# Side-chain substitutions in a nanobody against a putative quinol monooxygenase

An arginine, long and positively charged, projects from a helix of the putative quinol monooxygenase of Phenylobacterium sp. Around it, helices and strands form the site addressed here by a 116-residue nanobody. All structures and outcomes are computed, so statements about binding describe the predicted quality of an interface and rest on no experiment.

Target sequence: MAVIGLAVLLPSAEGRDAVMKALRDAVPKFHAEAGCELYALHESGDEIVIIEKFTDTASLDLHASGEALKAMRRAMKGLVEVKRSEVLNPLPIGGDAGVL

Starting nanobody: EVQLVESGGGLVQAGGSLGLSCSASGLNFRYSIMGWYRQAPGKQREFVARITSAGTTTYADTVKGRFTISRDNAKNTVYLQMNSLKPEDTAVYYCSSFWSAPLEYWGQGTLVTVSS

The predicted pose of the binder on its target:
Amino acid sequence: MAVIGLAVLLPSAEGRDAVMKALRDAVPKFHAEAGCELYALHESGDEIVIIEKFTDTASLDLHASGEALKAMRRAMKGLVEVKRSEVLNPLPIGGDAGVL
Amino acid sequence: EVQLVESGGGLVQAGGSLGLSCSASGLNFRYSIMGWYRQAPGKQREFVARITSAGTTTYADTVKGRFTISRDNAKNTVYLQMNSLKPEDTAVYYCSSFWSAPLEYWGQGTLVTVSS
């Protein structure tokens, strides 16, 4: 079953450029990981909002333990607050337009 | 707020057994990779065991065959069963958690002392 995640990050004012660089470096590598179906960055005010989709829990585990995410964590250490980090349960209404 | 709380530490004789647990709250436990690390006095923290959200386990060479990690997603709890304990296993044992978010979470630790 697909795993759909939401993350909301708030970089410190001083750390914002470094956090954005870390994301730019990492996100293409996440896209190349087996089972990464979506990893999409958004801004909302000062917050960075990430919507992600993985094929299954094995694909999520691959991402979570992968070298790209480890490198991103090191680069962001002390520079970012995680405001939300959740798995979303789909409520599919309609056809394809109601599903990520 | 994420909290990881270890319990089950104590004094045990060499050759004995001890079970540790780590209760987690405030995180997506079912989707998290859970792990145990330990730190002996004057030494660096070292990896002990890890269990993925899919249930795949990995062990440090020094504990293979003696320690077993497991998880209970209904209770948001990870366990470390430690058998055939040696004085070298004396350490503070820490629970860890991470998933896709850019942070790792750690417990406060529980002391295990193995006497000869």

Numbering runs sequentially along each chain and follows no antibody scheme. The arginine is the target's R73. The starting binder reaches it with CDR3, which also lies against the target's strands at L9, V82 and S85 to V87. CDR2 hydrogen bonds to the target's helical D61, while CDR1 spans helix and strand. Each mutant is made from, and compared with, the best design so far, called the baseline.

Mutant 1. Predicted binding by S100N+A101L trails that of the baseline by a wide margin. In the baseline, CDR3 residue S100 hydrogen bonds to the target's E52, and A101 only grazes the target's R73 and S85. The mutant yields no reliable pose. Both replacements are larger and may crowd the loop, but their effects cannot be separated.

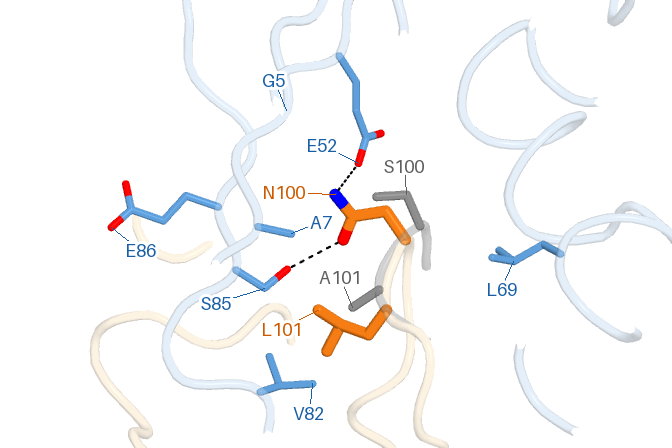
The binder's S100N+A101L near target residues E52, L69, V82 and S85, with old side chains in gray, new ones in orange and the target's residues in blue. These views use one predicted model apiece and draw its polar contacts as dashes; a bond that most other predictions lack is treated as absent in the text.

Mutant 2. After W99S, the binder is expected to show about the same affinity as the baseline. This CDR3 tryptophan packs against the target's L60, S85, E86 and V87 and hydrogen bonds to S85. Serine keeps only the backbone hydrogen bond to the target's R73, and the binder's N28, Y31 and S100 each give up an interaction too. The ring evidently contributes less than its contacts suggest. The baseline stays.

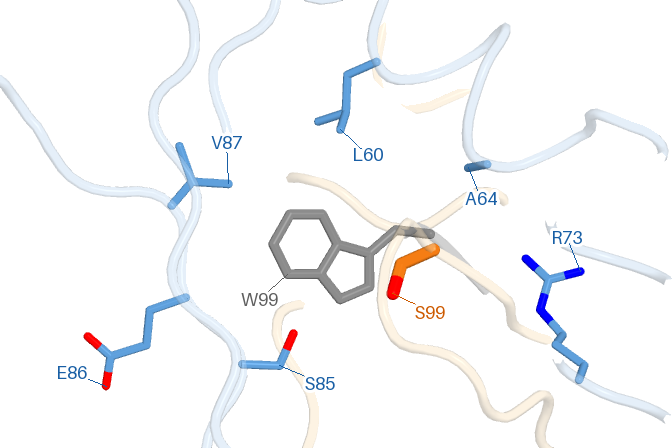
W99S beside target residues L60, R73, S85, E86 and V87.

Mutant 3. Y31I is predicted to destabilize the complex severely. The CDR1 tyrosine lies against the target's V3, T57, L60 and V87, and with isoleucine no dependable pose emerges. Hydrophobicity alone seems insufficient: a short, branched side chain probably cannot span this patch as the flat ring does.

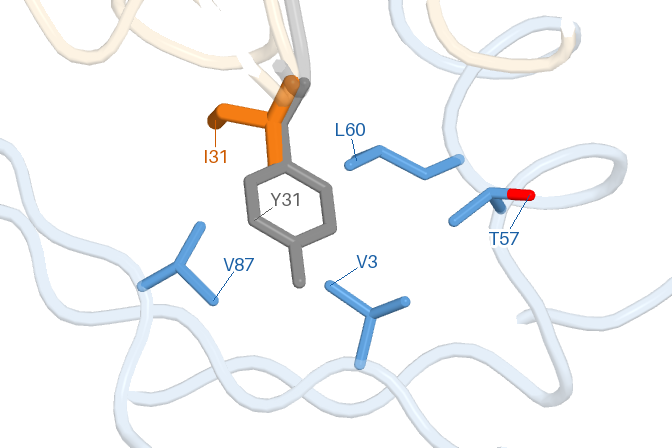
Y31I among target residues V3, T57, L60 and V87.

Mutant 4. In terms of predicted binding, T52F is an improvement over the baseline. The CDR2 threonine touches and hydrogen bonds to the target's D61. Phenylalanine gives up that bond but packs on both D61 and S65, and the binder's A54 now reaches the target's A58. Covering more of the helix appears to be worth more than one polar interaction. This mutant becomes the baseline.

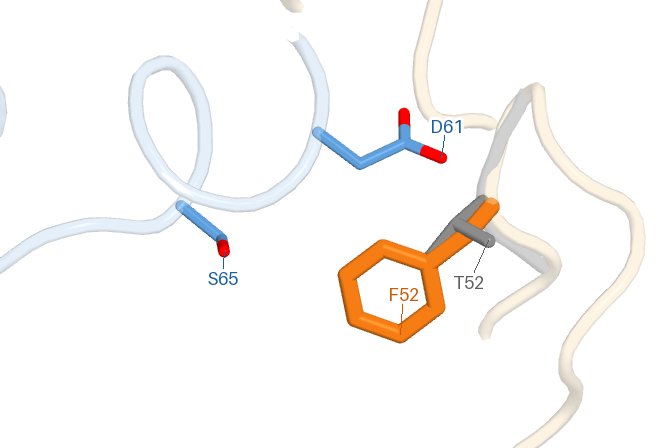
T52F against target residues D61 and S65.

Mutant 5. In this model, R30P+P102H appears to leave the binder much worse at binding the target, with no trustworthy pose. R30 in CDR1 has no persistent target contact, whereas P102 in CDR3 rests on the target's nonpolar L9, M76 and V82. A polar histidine may suit that patch poorly, although a new proline could equally distort CDR1.

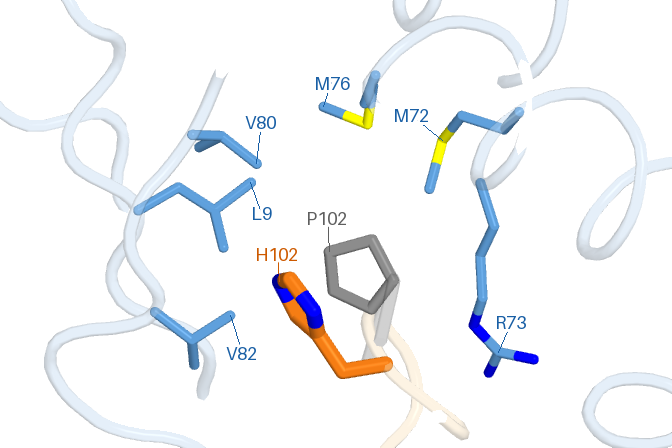
P102H near target residues L9, M76 and V82.

Mutant 6. Computed binding by Y31R+A54L+P102E falls far short of the baseline's, and the binder cannot be placed with confidence. Two substitutions put charges where the binder meets hydrophobic target surface, at V3, L60 and V87 for Y31 and at L9, M76 and V82 for P102. The third enlarges A54, which sits against the target's A58 and bonds to D61 through its backbone. Any of them could be responsible.

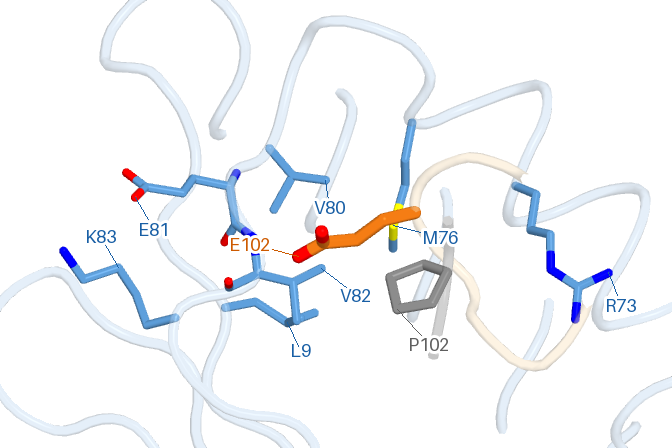
P102E, laid onto the earlier design's pose, near target residues L9, M76 and V82.

Mutant 7. After F52E, the binder is expected to show a large loss in affinity. The ring that covers the target's D61 and S65 is gone, and no credible pose remains. Glutamate would bring a negative charge next to that of D61, so repulsion probably compounds the lost packing.

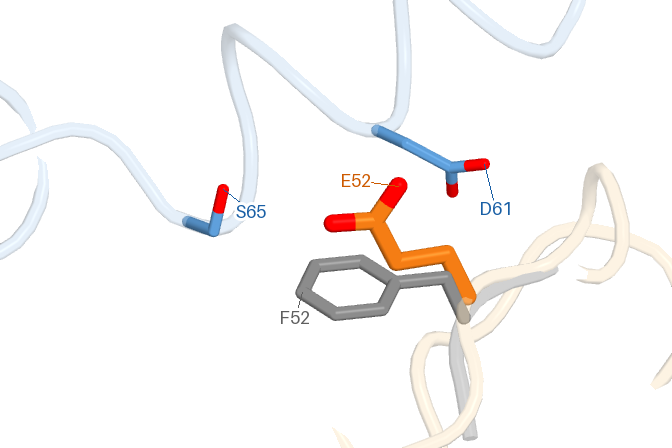
The binder's F52E beside target residues D61 and S65.

Mutant 8. S100T is predicted to destabilize the complex. Serine's hydrogen bond to the target's E52 gives way to threonine packing on E52, L60 and H63. The binder's N28 also loses its bond to the backbone of the target's V87, and A54 leaves the target's A58. The added methyl group may take up enough room to shift the binder.

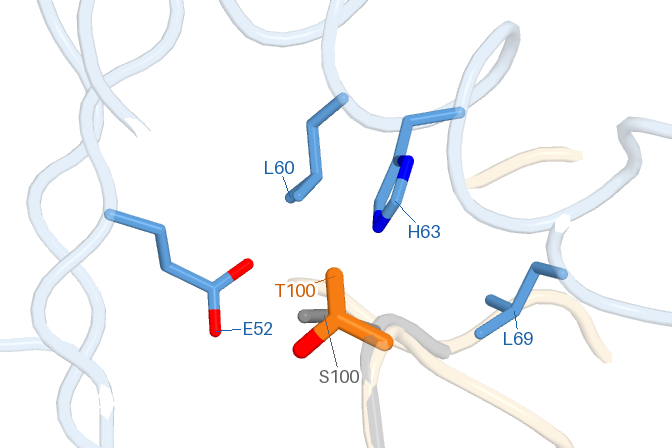
S100T among target residues E52, L60, H63 and L69.

Mutant 9. In terms of modelled binding, S53A+L103V is a step forward. In CDR2, alanine drops serine's side-chain hydrogen bond to the target's D61 but retains the backbone one, and neighboring A54 gains contact with the target's T57. In CDR3, valine packs on the target's V82 as leucine does. Smaller side chains may let the loops settle more closely, though neither can be credited alone. Both enter the baseline.

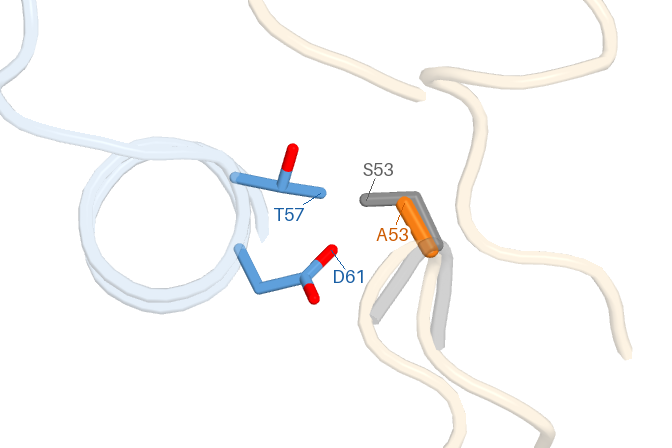
S53A beside target residues T57 and D61.

Mutant 10. In this model, F98I appears to leave the binder better at binding the target. The CDR3 phenylalanine touches the target's A64 and R73, while isoleucine touches only R73. Also lost are the binder's F52 contact with target S65, its W99 contact with target L60, and its E104 salt bridge with R73. The contacts do not explain the gain. F98I is carried forward.

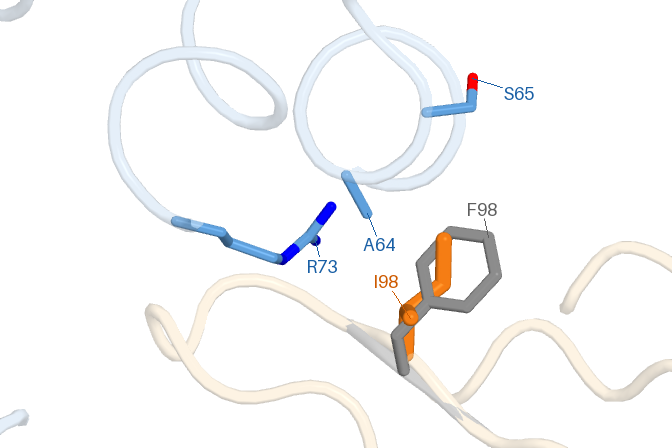
F98I near target residues A64, S65 and R73.

Mutant 11. Predicted binding by A53H lags far behind that of the baseline. The binder's A53 offers a backbone hydrogen bond to the target's D61, and the histidine mutant has no convincing pose. Since serine and alanine are both accommodated, the likely difficulty is fitting a ring so close to the helix.

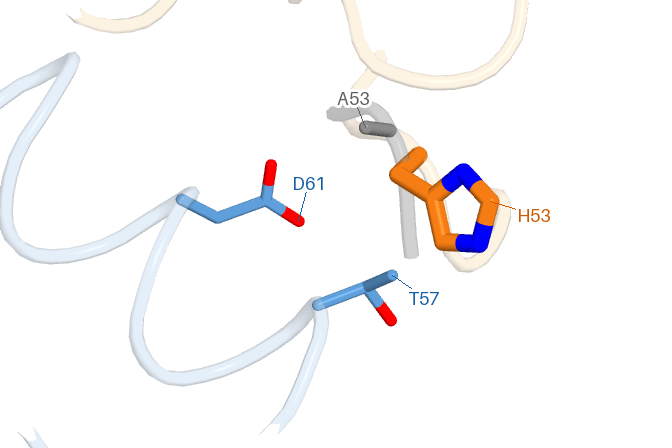
A53H beside target residues T57 and D61.

Mutant 12. After A101T, the binder is expected to show roughly equal affinity to the baseline. Threonine preserves alanine's backbone hydrogen bond to the target's R73 and adds packing on V82, but the binder's P102 loses its own contact with that valine. The exchange appears even, and the baseline is unchanged.

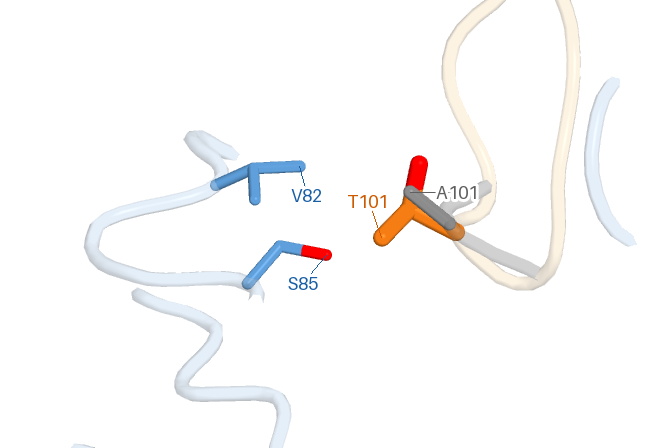
A101T next to target residues V82 and S85.

Mutant 13. I98Y+P102D is predicted to destabilize the complex greatly, leaving no reliable pose. Tyrosine restores a ring where the binder's I98 meets the target's R73, and aspartate replaces the proline that lies on the target's L9, M76 and V82. Burying a carboxylate there would be costly, but the tyrosine may share the blame.

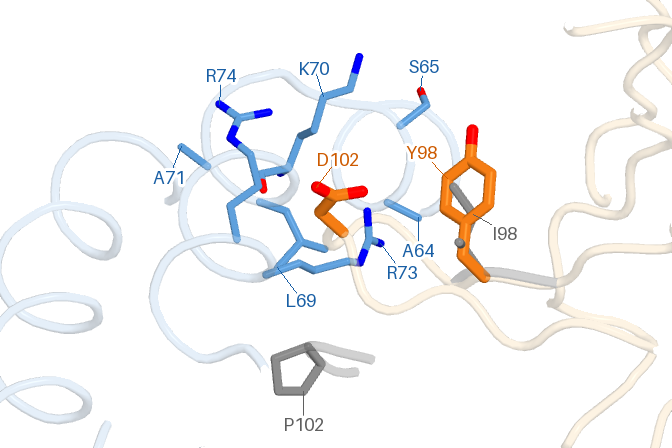
P102D+I98Y, laid onto the earlier design's pose, near target residues A64, S65, L69 and R73.

Mutant 14. In terms of computed binding, S100V is a long step backward. In the current baseline, S100 only brushes the target's E52, L60, H63, A64 and L69. Valine presses on L60 and H63, while the binder's I98 loses contact with the target's R73. Together with S100T, this suggests that branching fits badly here, and worse still without a hydroxyl to offer the nearby glutamate.

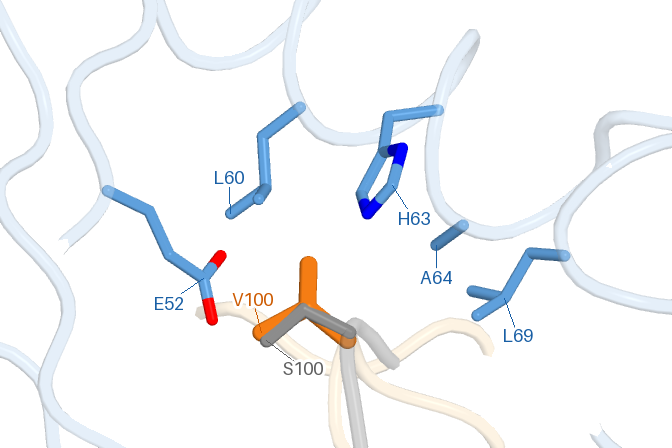
S100V among target residues E52, L60, H63, A64 and L69.

Mutant 15. In this model, I98R appears to leave the binder worse at binding the target. Like isoleucine, arginine packs on the target's R73, but it also brings two positive charges together. The binder regains the E104 salt bridge with R73 and the W99 contact with the target's L60, which apparently do not make up for the repulsion.

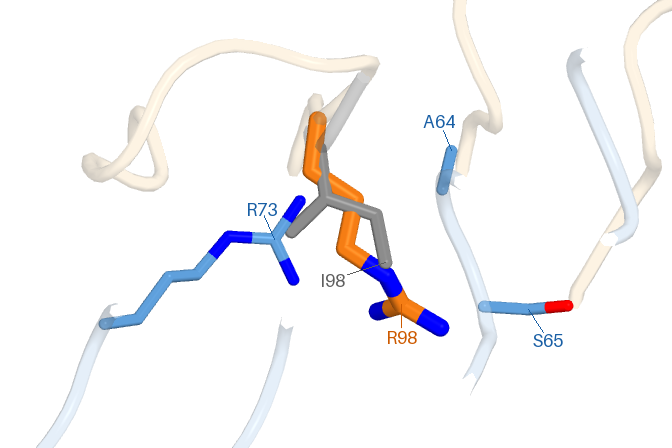
I98R near target residues A64, S65 and R73.

Mutant 16. Modelled binding by S100N+P102I+V103A is far weaker than the baseline's. Asparagine forms a hydrogen bond to the target's S85 where serine makes only glancing contact. Isoleucine keeps proline's contacts with the target's L9 and V82 but misses M76, and alanine loses valine's hold on V82. The binder's E104 regains its salt bridge, yet I98 and the W99 backbone let go of the target's R73, and N28 loses its bond to the target's S85 backbone. The loop seems to sit differently, with no single cause identifiable.

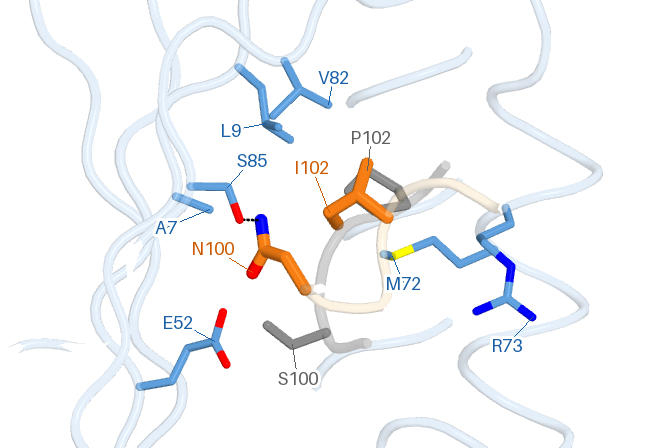
P102I+S100N near target residues L9, E52, V82 and S85.

Mutant 17. After Y31M+F52V+A101Y, the binder is expected to suffer a steep loss in affinity, and its pose is uncertain. It loses the ring that covers the target's V3, L60 and V87 and the ring that lies on D61. It also gains a bulky side chain at position 101, whose backbone bonds to the target's R73 in the baseline. Each change is a plausible cause.

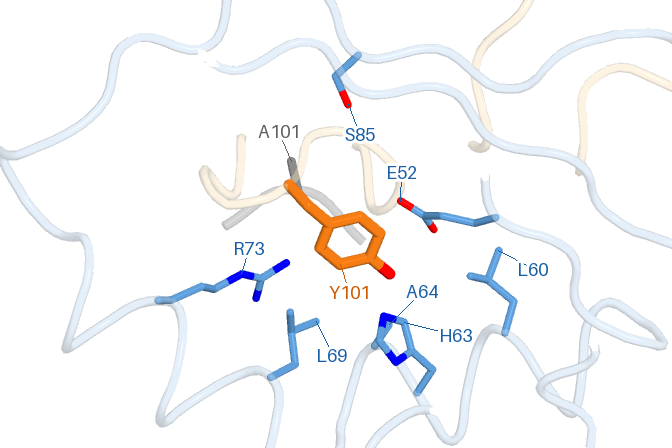
A101Y near target residues E52, L60, H63, R73 and S85.

Mutant 18. T58E+W99S+A101T is predicted to stabilize the complex. The binder's CDR2 position 58 makes no lasting target contact as either threonine or glutamate. S99 keeps the backbone bond to the target's R73 but sheds tryptophan's contacts with S85, E86 and V87. T101 packs on the target's V82, displacing the binder's P102 from it, and lacks alanine's backbone bond to R73. The binder's N28 loses its bond to the target's S85 backbone, and E104 no longer packs on R73. These contacts do not account for the gain. W99S and A101T each make little difference alone, but T58E is untested alone, so the credit stays with the combination, which becomes the baseline.

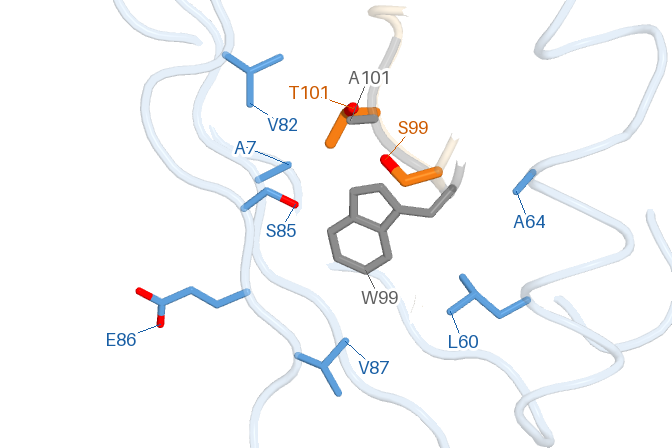
W99S+A101T near target residues L60, V82, S85, E86 and V87.

The best design overall is mutant 18, which differs from the start by T52F+S53A+T58E+F98I+W99S+A101T+L103V. Its interface is modelled with confidence, and its predicted binding is far better than that of the starting nanobody.

Final nanobody: EVQLVESGGGLVQAGGSLGLSCSASGLNFRYSIMGWYRQAPGKQREFVARIFAAGTTEYADTVKGRFTISRDNAKNTVYLQMNSLKPEDTAVYYCSSISSTPVEYWGQGTLVTVSS

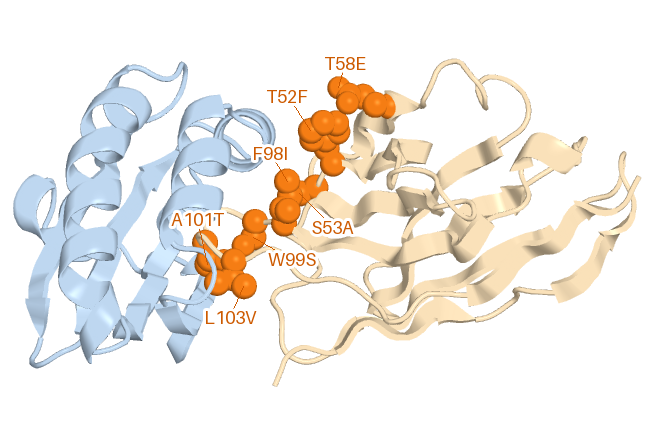
The whole final complex, with the target in pale blue, the binder in pale orange and side chains that differ from the start as orange spheres.

Against this target, the predictions favor aromatic rings at two binder positions: tyrosine at 31, across the target's V3, L60 and V87, and phenylalanine at 52, over the target's D61. Beside the latter, they favor small residues at binder positions 53 and 54, whose backbones hydrogen bond to D61. The binder's I33 also lies along this helix, though it is never varied.

In CDR3, the predictions favor compact side chains. Isoleucine at 98 packs on the target's R73, position 99 needs no large ring for its backbone to bond to that arginine, and serine at 100 bonds to the target's E52. The binder's T101 and V103 meet the target's V82, while P102 covers L9 and M76. Every mutant lacking that proline fares far worse, although each carries other substitutions as well.

The predictions disfavor like charges near the target's D61 or R73, bulk at binder position 53, branching at 100 and loss of the ring at 31. Less certainly, they argue against charged residues on the target's hydrophobic patches. Throughout, a side chain's fit to its surroundings appears to matter more than how many contacts it makes.